# Side-chain replacements in a nanobody designed against a bacterial ferredoxin

The site on this bacterial ferredoxin posed a problem of mixed chemistry. Its largely helical surface placed acidic and basic side chains beside leucine and alanine, so a binder had to cover nonpolar patches while providing partners for the polar groups around them.

The target sequence was: MRCHDKHVLMCTGPRCTENGATAEEMFRLLGQAIDACDGLRAKRTRTHCFAVCKQGPIMAVYPDGVWYRNVDATAIRRIVSEHLSGGCPVEPLVFHRLGVGDIEPEAAS

The starting nanobody sequence was: QVQLQESGGGLVQAGGSLRLSCAASGNISSFINDGWYRQAPGKEREFVAAINNKGRPDYADSVKGRFTISRDNAKNTVYLQMNSLKPEDTAVYYCASDFGRYWGQGTQVTVSS

Folding the sequences together gives this model.
Amino acid sequence: MRCHDKHVLMCTGPRCTENGATAEEMFRLLGQAIDACDGLRAKRTRTHCFAVCKQGPIMAVYPDGVWYRNVDATAIRRIVSEHLSGGCPVEPLVFHRLGVGDIEPEAAS
Amino acid sequence: QVQLQESGGGLVQAGGSLRLSCAASGNISSFINDGWYRQAPGKEREFVAAINNKGRPDYADSVKGRFTISRDNAKNTVYLQMNSLKPEDTAVYYCASDFGRYWGQGTQVTVSS
Repeated sequence: MRCHDKHVLMCTGPRCTENGATAEEMFRLLGQAIDACDGLRAKRTRTHCFAVCKQGPIMAVYPDGVWYRNVDATAIRRIVSEHLSGGCPVEPLVFHRLGVGDIEPEAAS
Repeated sequence: QVQLQESGGGLVQAGGSLRLSCAASGNISSFINDGWYRQAPGKEREFVAAINNKGRPDYADSVKGRFTISRDNAKNTVYLQMNSLKPEDTAVYYCASDFGRYWGQGTQVTVSS
């Protein structure tokens, strides 16, 4: 196993997305995006169900403890460049943080 | 602004081959995920193949071993070589670039039995 600084886990189970295939496509894009970035030391791993069965695809980034929902192709591009490479989580997509808990969207603004 | 133009579609007998081309024009200096999708009548659009800026290909399971994606950076063109075509490959094939930010208009591929 190659040395890595970030571990990205993504649920590709059938309950995390409405059409079963969406999360697998985003996992494929994640792999392409990680490979495209020189010097990025990230490992991606599939999981079956984080027990978060809404608003998939769901992705978690460790050791940061940052959790993302609604991970579409635009989100993959931003997470890889801004967070995995750049160190800055994509805050509008974050719904949970290790040690803090759930992050609620800004009410009615 | 980026424009994508597909070509190479047509009618072919089962077992035959076609080569699709996707020519990109406009400001294309940062594309890192280019690929092909297809949509058959009454079905959702599905992934076929993609290639990143390092030349790493990905394929849908249904086309592995039969289709080959490649790119020619000098021509800003992505190719899809489709061999051993089956009637199930009949669809409109769409070229997509930059994680689906840009899409072509589609080219029809029809495989007769």

All structures and binding outcomes described here were predicted by computation, and none came from an assay. Residues were numbered sequentially along each chain, without an antibody numbering scheme. Each mutant was built on and compared with the working design, meaning the best design up to that point.

## N52->R and D98->E

Binder N52, in CDR2, lay against target Q32 and hydrogen-bonded to its backbone, its side chain and target D35. Binder D98, in CDR3, grazed target R77. Were the binder to take on N52->R and D98->E, the predicted result would be a large loss of binding, and neither was kept. The mutant could not be placed reliably on the target. Arginine may have been too long for the space asparagine occupied, although the two effects were not separated.

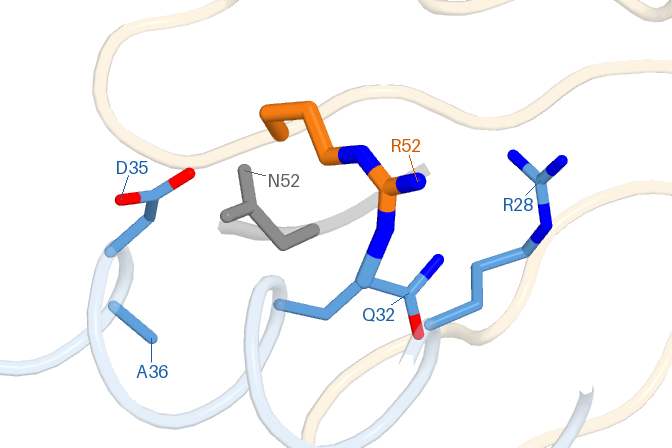
N52->R is shown near target R28, Q32, D35 and A36, with the old side chain gray, the new one orange and target residues blue. In every panel, a dashed line is a polar contact in that particular model; a bond that most other predictions lack is treated as absent in the text.

## D58->W

Binder D58, in CDR2, formed a salt bridge with target R28 and a hydrogen bond with target Q32, resting against both. D58->W was likely a major setback for modelled binding and was discarded. No dependable bound structure emerged. Tryptophan removed the charge that complemented the arginine and probably crowded a polar region.

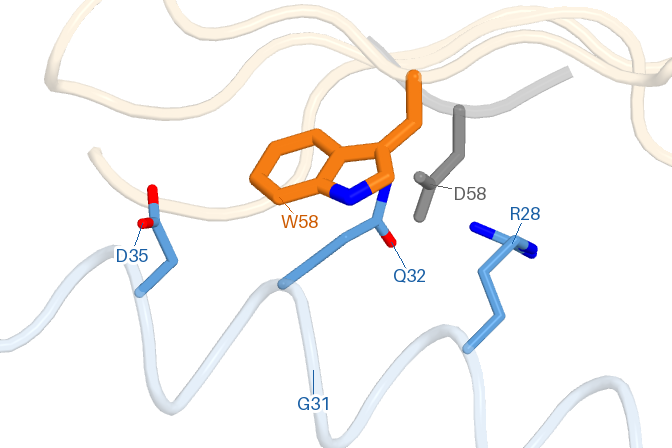
D58->W is shown with target R28, G31, Q32 and D35.

## R56->Y

Binder R56, in CDR2, lay along target Q32 and D35, near the like charge of target R44. It hydrogen-bonded to the target G31 backbone and, through its own backbone, to Q32. R56->Y was flagged for a possible large loss of predicted affinity and was dropped. Its placement was uncertain. A rigid ring may have fitted this surface much less well than flexible arginine, outweighing any relief of repulsion.

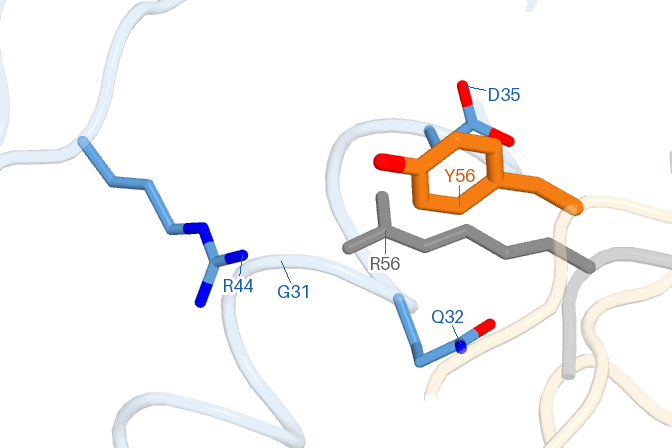
R56->Y is shown with target G31, Q32, D35 and R44.

## D58->L and F99->I

Binder D58 engaged target R28 and Q32, while binder F99, in CDR3, covered target L29, A33, A73 and R77. Had the binder taken on D58->L and F99->I, the expected result would have been weaker binding, so both were left behind. The new contacts could not be assigned reliably. Leucine could supply neither the salt bridge nor the hydrogen bond of aspartate, a plausible cause, but isoleucine may also have contributed.

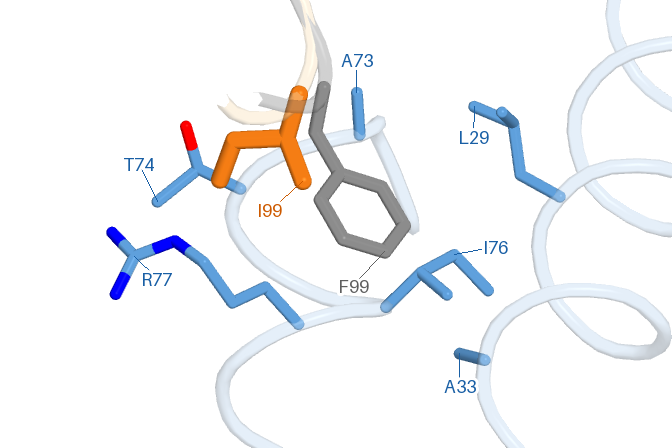
F99->I is overlaid on the earlier design's pose, beside target L29, A33, A73, I76 and R77.

## N53->Q

Binder N53, in CDR2, rested on target A36. N53->Q was likely a wash for predicted binding and was not adopted. The glutamine found no lasting contact. Binder I32 gained contact with target A33, binder K54 bonded to the target D35 backbone, and the binder Y59 backbone bonded to target R28. Hydrogen bonds from binder N52 to the target Q32 side chain and from binder R56 to target G31 disappeared, perhaps offsetting those gains.

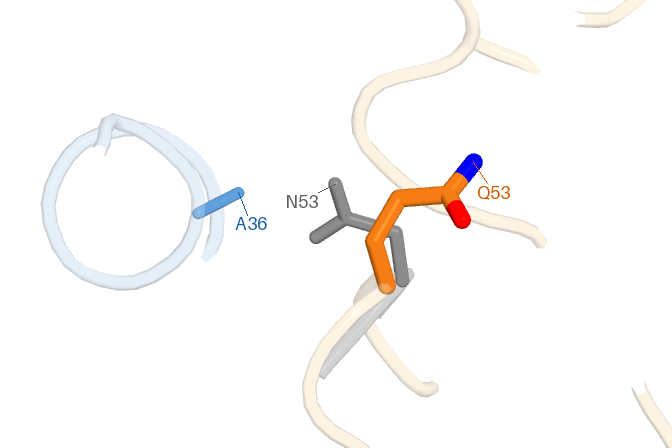
N53->Q is shown with target A36.

## K54->E

Binder K54, in CDR2, touched target A36 and formed a salt bridge with target D38. K54->E drew a flag for a possible steep fall in computed affinity and was rejected. No trustworthy binding geometry was found. The charge reversal probably turned attraction into repulsion beside the target's acidic D35 and D38.

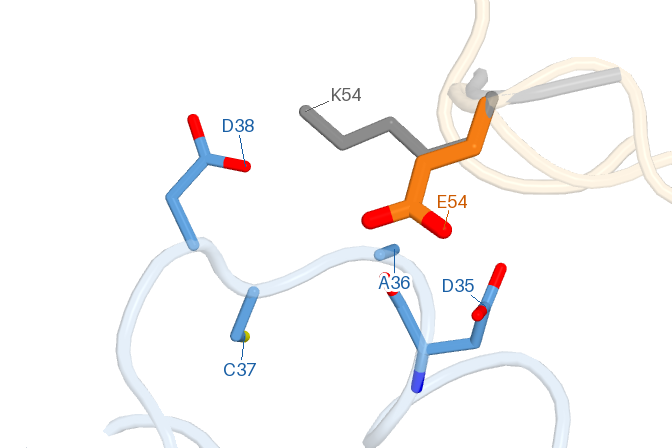
K54->E is overlaid on the earlier design's pose, beside target D35, A36, C37 and D38.

## P57->T

Binder P57, in CDR2, only brushed target Q32. Were the binder to carry P57->T, predicted binding would be essentially unchanged, and proline stayed. Threonine made equally marginal contact, while a hydrogen bond to target Q32 passed from binder N52 to binder N33. The side chain at this position appeared to contribute little.

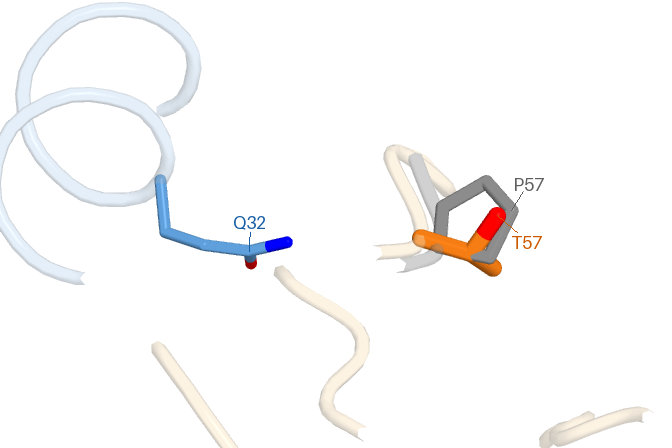
P57->T is shown with target Q32.

## N53->R and R101->E

Binder N53 contacted target A36, and binder R101, in CDR3, sat near the like charge of target R77. Together, N53->R and R101->E were likely neutral for modelled binding and were not retained. Binder E101 formed a salt bridge with target R77, whereas R53 had no stable partner. Binder I32 gained packing against target L29, Q32 and A33. Possibly in exchange, binder N52 lost a hydrogen bond to target Q32, binder D58 lost its packing there, and binder R56 lost its bond to target G31.

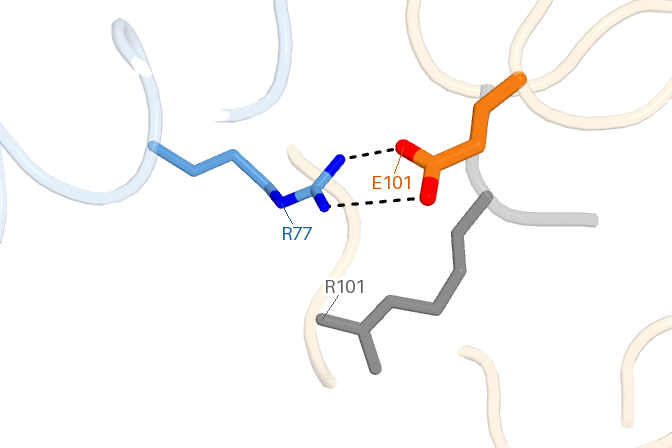
R101->E is shown with target R77.

## I32->Y

Binder I32, in CDR1, leaned on target A36. I32->Y was flagged as possibly making no difference to predicted affinity, and isoleucine remained. The tyrosine held no persistent contact with the target, suggesting that the original contact had been worth little.

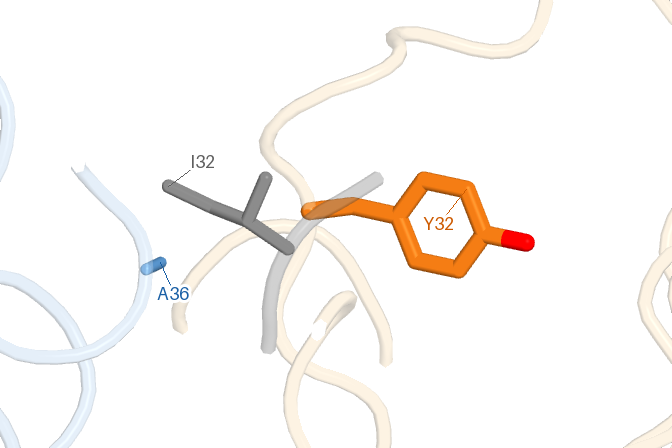
I32->Y is shown with target A36.

## N53->S and R101->E

Binder N53 still met target A36, and binder R101 still faced target R77. With N53->S and R101->E, the expected result would be no real change in binding, so the starting sequence remained the working design. Serine scarcely reached target A36, and glutamate again paired with target R77. That salt bridge had now appeared twice without net benefit, perhaps because water competed for the charges or because replacing binder N53 cancelled a small gain.

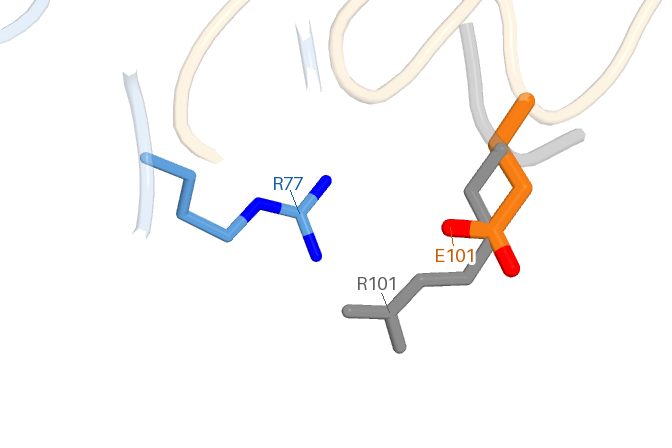
R101->E is shown beside target R77.

## G100->Y

Binder G100, in CDR3, had no consistent contact with the target. G100->Y was likely an improvement in predicted binding and entered the working design. The tyrosine hydrogen-bonded to target E25 and packed against target E25, L29 and A73. It probably suited this mixed patch because its ring could cover nonpolar surface while its hydroxyl offered a partner to the carboxylate.

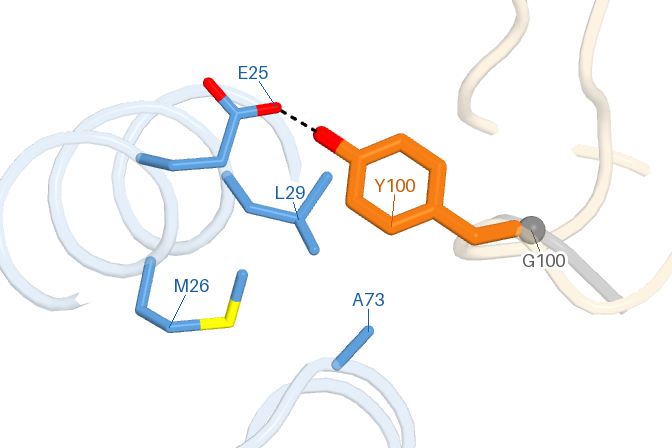
G100->Y is shown with target E25, M26, L29 and A73.

## D58->E

In the new working design, binder D58 touched target R28 and Q32 and hydrogen-bonded to the latter, without its earlier salt bridge. The flag on D58->E indicated little or no change in computed affinity, and aspartate was kept. Glutamate preserved those contacts and restored the bridge to target R28, while binder R56 lost its bond to target G31. Set beside the tryptophan and leucine mutants, this suggested that acidity mattered more than exact length.

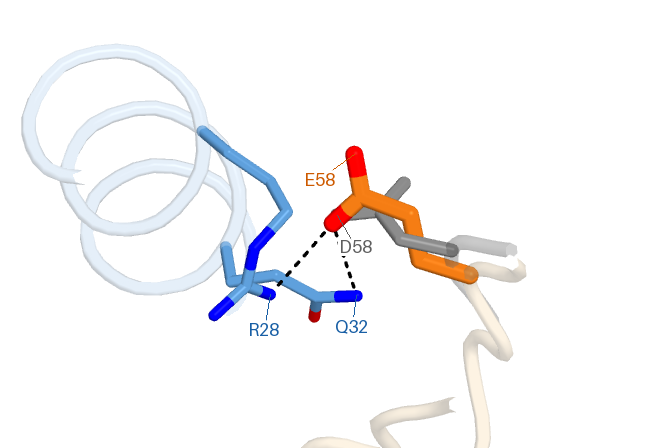
D58->E is shown with target R28 and Q32.

## N52->Y

Binder N52 sat against target Q32 within a network of hydrogen bonds to that residue and target D35. Were the binder to take on N52->Y, a severe loss of binding would be predicted, so asparagine stayed. The mutant had no credible docked arrangement. This lone replacement implicated the position directly, probably because a bulky ring could not reproduce the close polar contacts of a small amide.

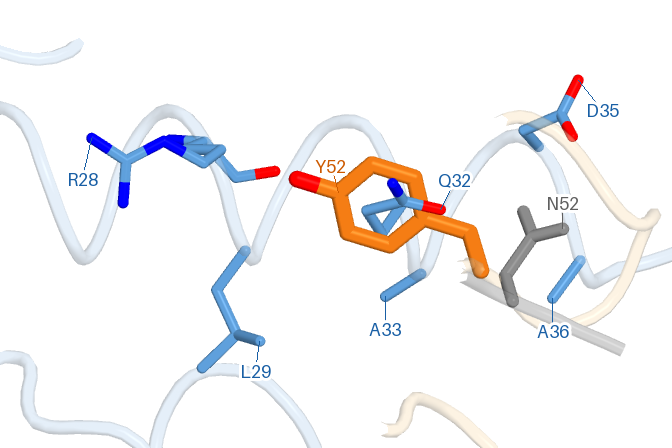
N52->Y is overlaid on the earlier design's pose, with target residues including Q32, D35 and A36.

## N52->D and F99->G

Binder N52 bonded to target Q32 and D35, and binder F99 covered target L29, A33, A73 and R77. The combination of N52->D and F99->G was likely a large setback for modelled binding and was abandoned. Its bound position was unresolved. Aspartate may have repelled target D35, and glycine removed a nonpolar side chain entirely. Either or both could have been responsible.

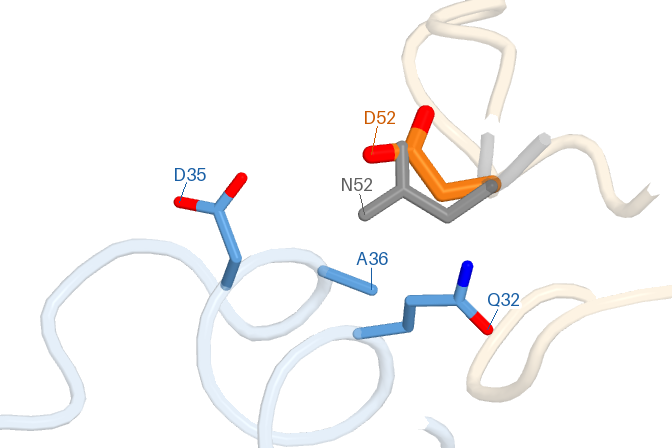
N52->D is shown with target Q32, D35 and A36.

## A50->D and N53->K

Binder A50, in CDR2, hardly reached target Q32, and binder N53 lay on target A36. A50->D with N53->K was flagged for a possible gain in predicted affinity, and both joined Y100 in the working design.

Binder D50 formed a salt bridge with target R28 and both packed against and hydrogen-bonded to target Q32, while binder K53 maintained contact with target A36. Elsewhere, binder I32 reached target A33 and R77, and binder D98 formed a salt bridge with that arginine. Binder D58 and the binder N52 backbone each lost a hydrogen bond to target Q32. The new polar contacts of aspartate offered a plausible explanation, but neither replacement was examined alone.

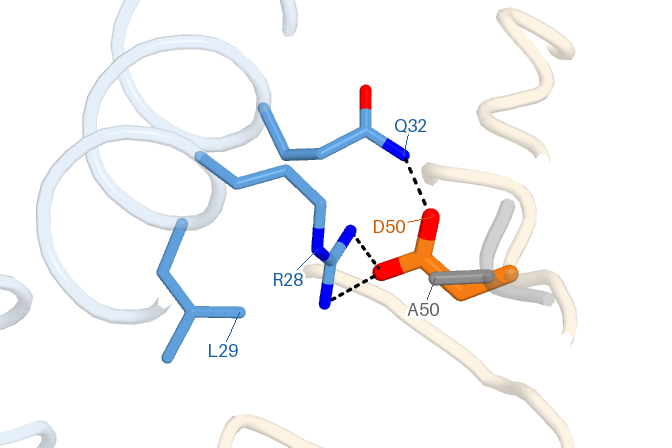
A50->D is shown with target R28, L29 and Q32.

## F99->L

Binder F99 now contacted target L29, A33, A73, I76 and R77. Were the binder to take on F99->L, the computed result would be improved binding, and the replacement was carried forward. Leucine itself touched only target L29 and R77. The binder D98 backbone gained a hydrogen bond to target R77 and binder Y100 reached target M26, although binder I32 lost contact with R77. The smaller side chain may have let its CDR3 neighbours settle more favorably. Isoleucine and glycine had appeared here only in double mutants, so their outcomes could not establish a rule about size.

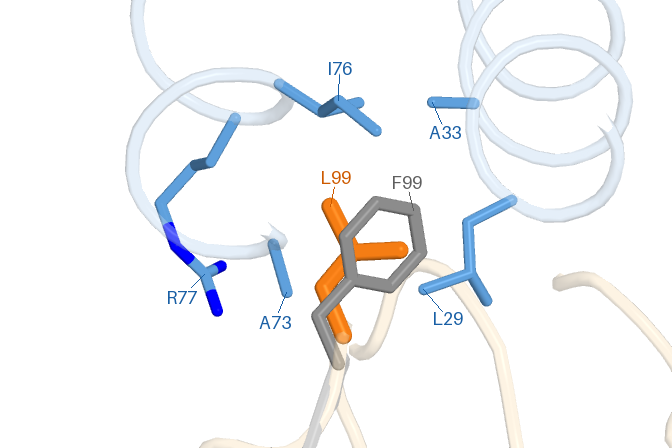
F99->L is shown with target L29, A33, A73, I76 and R77.

## D50->E and N52->V

Binder D50 paired with target R28 and bonded to target Q32. Binder N52 touched target Q32 and A36 and hydrogen-bonded to the Q32 backbone and target D35. D50->E with N52->V was likely a substantial setback for predicted binding and was not kept.

Glutamate retained the salt bridge and hydrogen bond but no longer packed against target Q32, while valine touched Q32 without hydrogen bonding. Binder I32 gained contacts with target Q32 and A36, and binder N33 bonded to Q32. In the binder framework, however, Y37 lost its bonds to target E25 and R28, and F47 separated from R28. Loss of the amide, the longer acid or both may have shifted the binder on the helix.

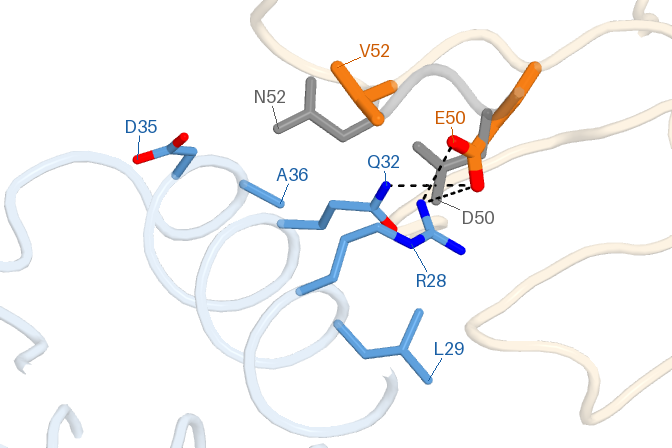
D50->E and N52->V are shown with target R28, L29, Q32, D35 and A36.

## The design carrying A50->D, N53->K, F99->L and G100->Y

The best design overall was: QVQLQESGGGLVQAGGSLRLSCAASGNISSFINDGWYRQAPGKEREFVADINKKGRPDYADSVKGRFTISRDNAKNTVYLQMNSLKPEDTAVYYCASDLYRYWGQGTQVTVSS

It was predicted to bind far better than the starting nanobody, although confidence in its modelled interface was only moderate.

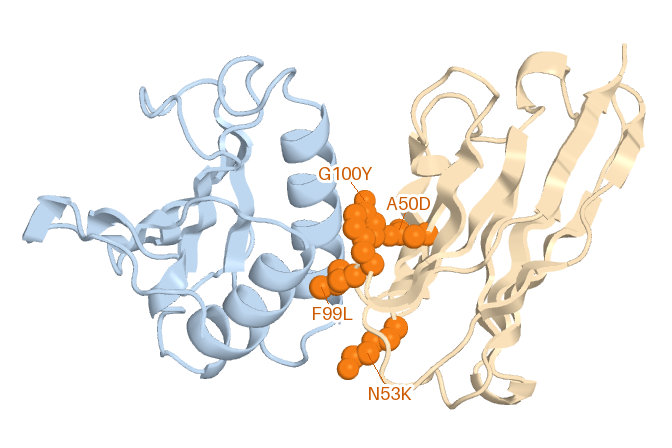
The whole complex is shown with the target pale blue, the binder pale orange and the side chains from A50->D, N53->K, F99->L and G100->Y as orange spheres.

The predictions favored a polar CDR2 matched to the target's charges. Acidic side chains at binder positions 50 and 58 faced target R28 and Q32, supported by binder Y37 and F47 at R28. Binder N52 supplied a compact amide to target Q32 and D35, binder K54 paired with target D38, and binder R56 lay along target D35. In CDR3, the predictions favored leucine at 99 against target L29 and R77, and tyrosine at 100 over target E25, M26, L29 and A73.

They disfavored aromatic replacements at binder positions 52, 56 and 58 and charge reversal at 54, and every mutant lacking binder N52 fared far worse. Binder positions 32, 53, 57 and 101 tolerated the replacements tried, and an added salt bridge did not in itself ensure better predicted binding. The favored approach was to preserve the polar core, give complementary side chains to small residues that scarcely reached the target, and judge each nonpolar side chain together with the fit of its neighbours.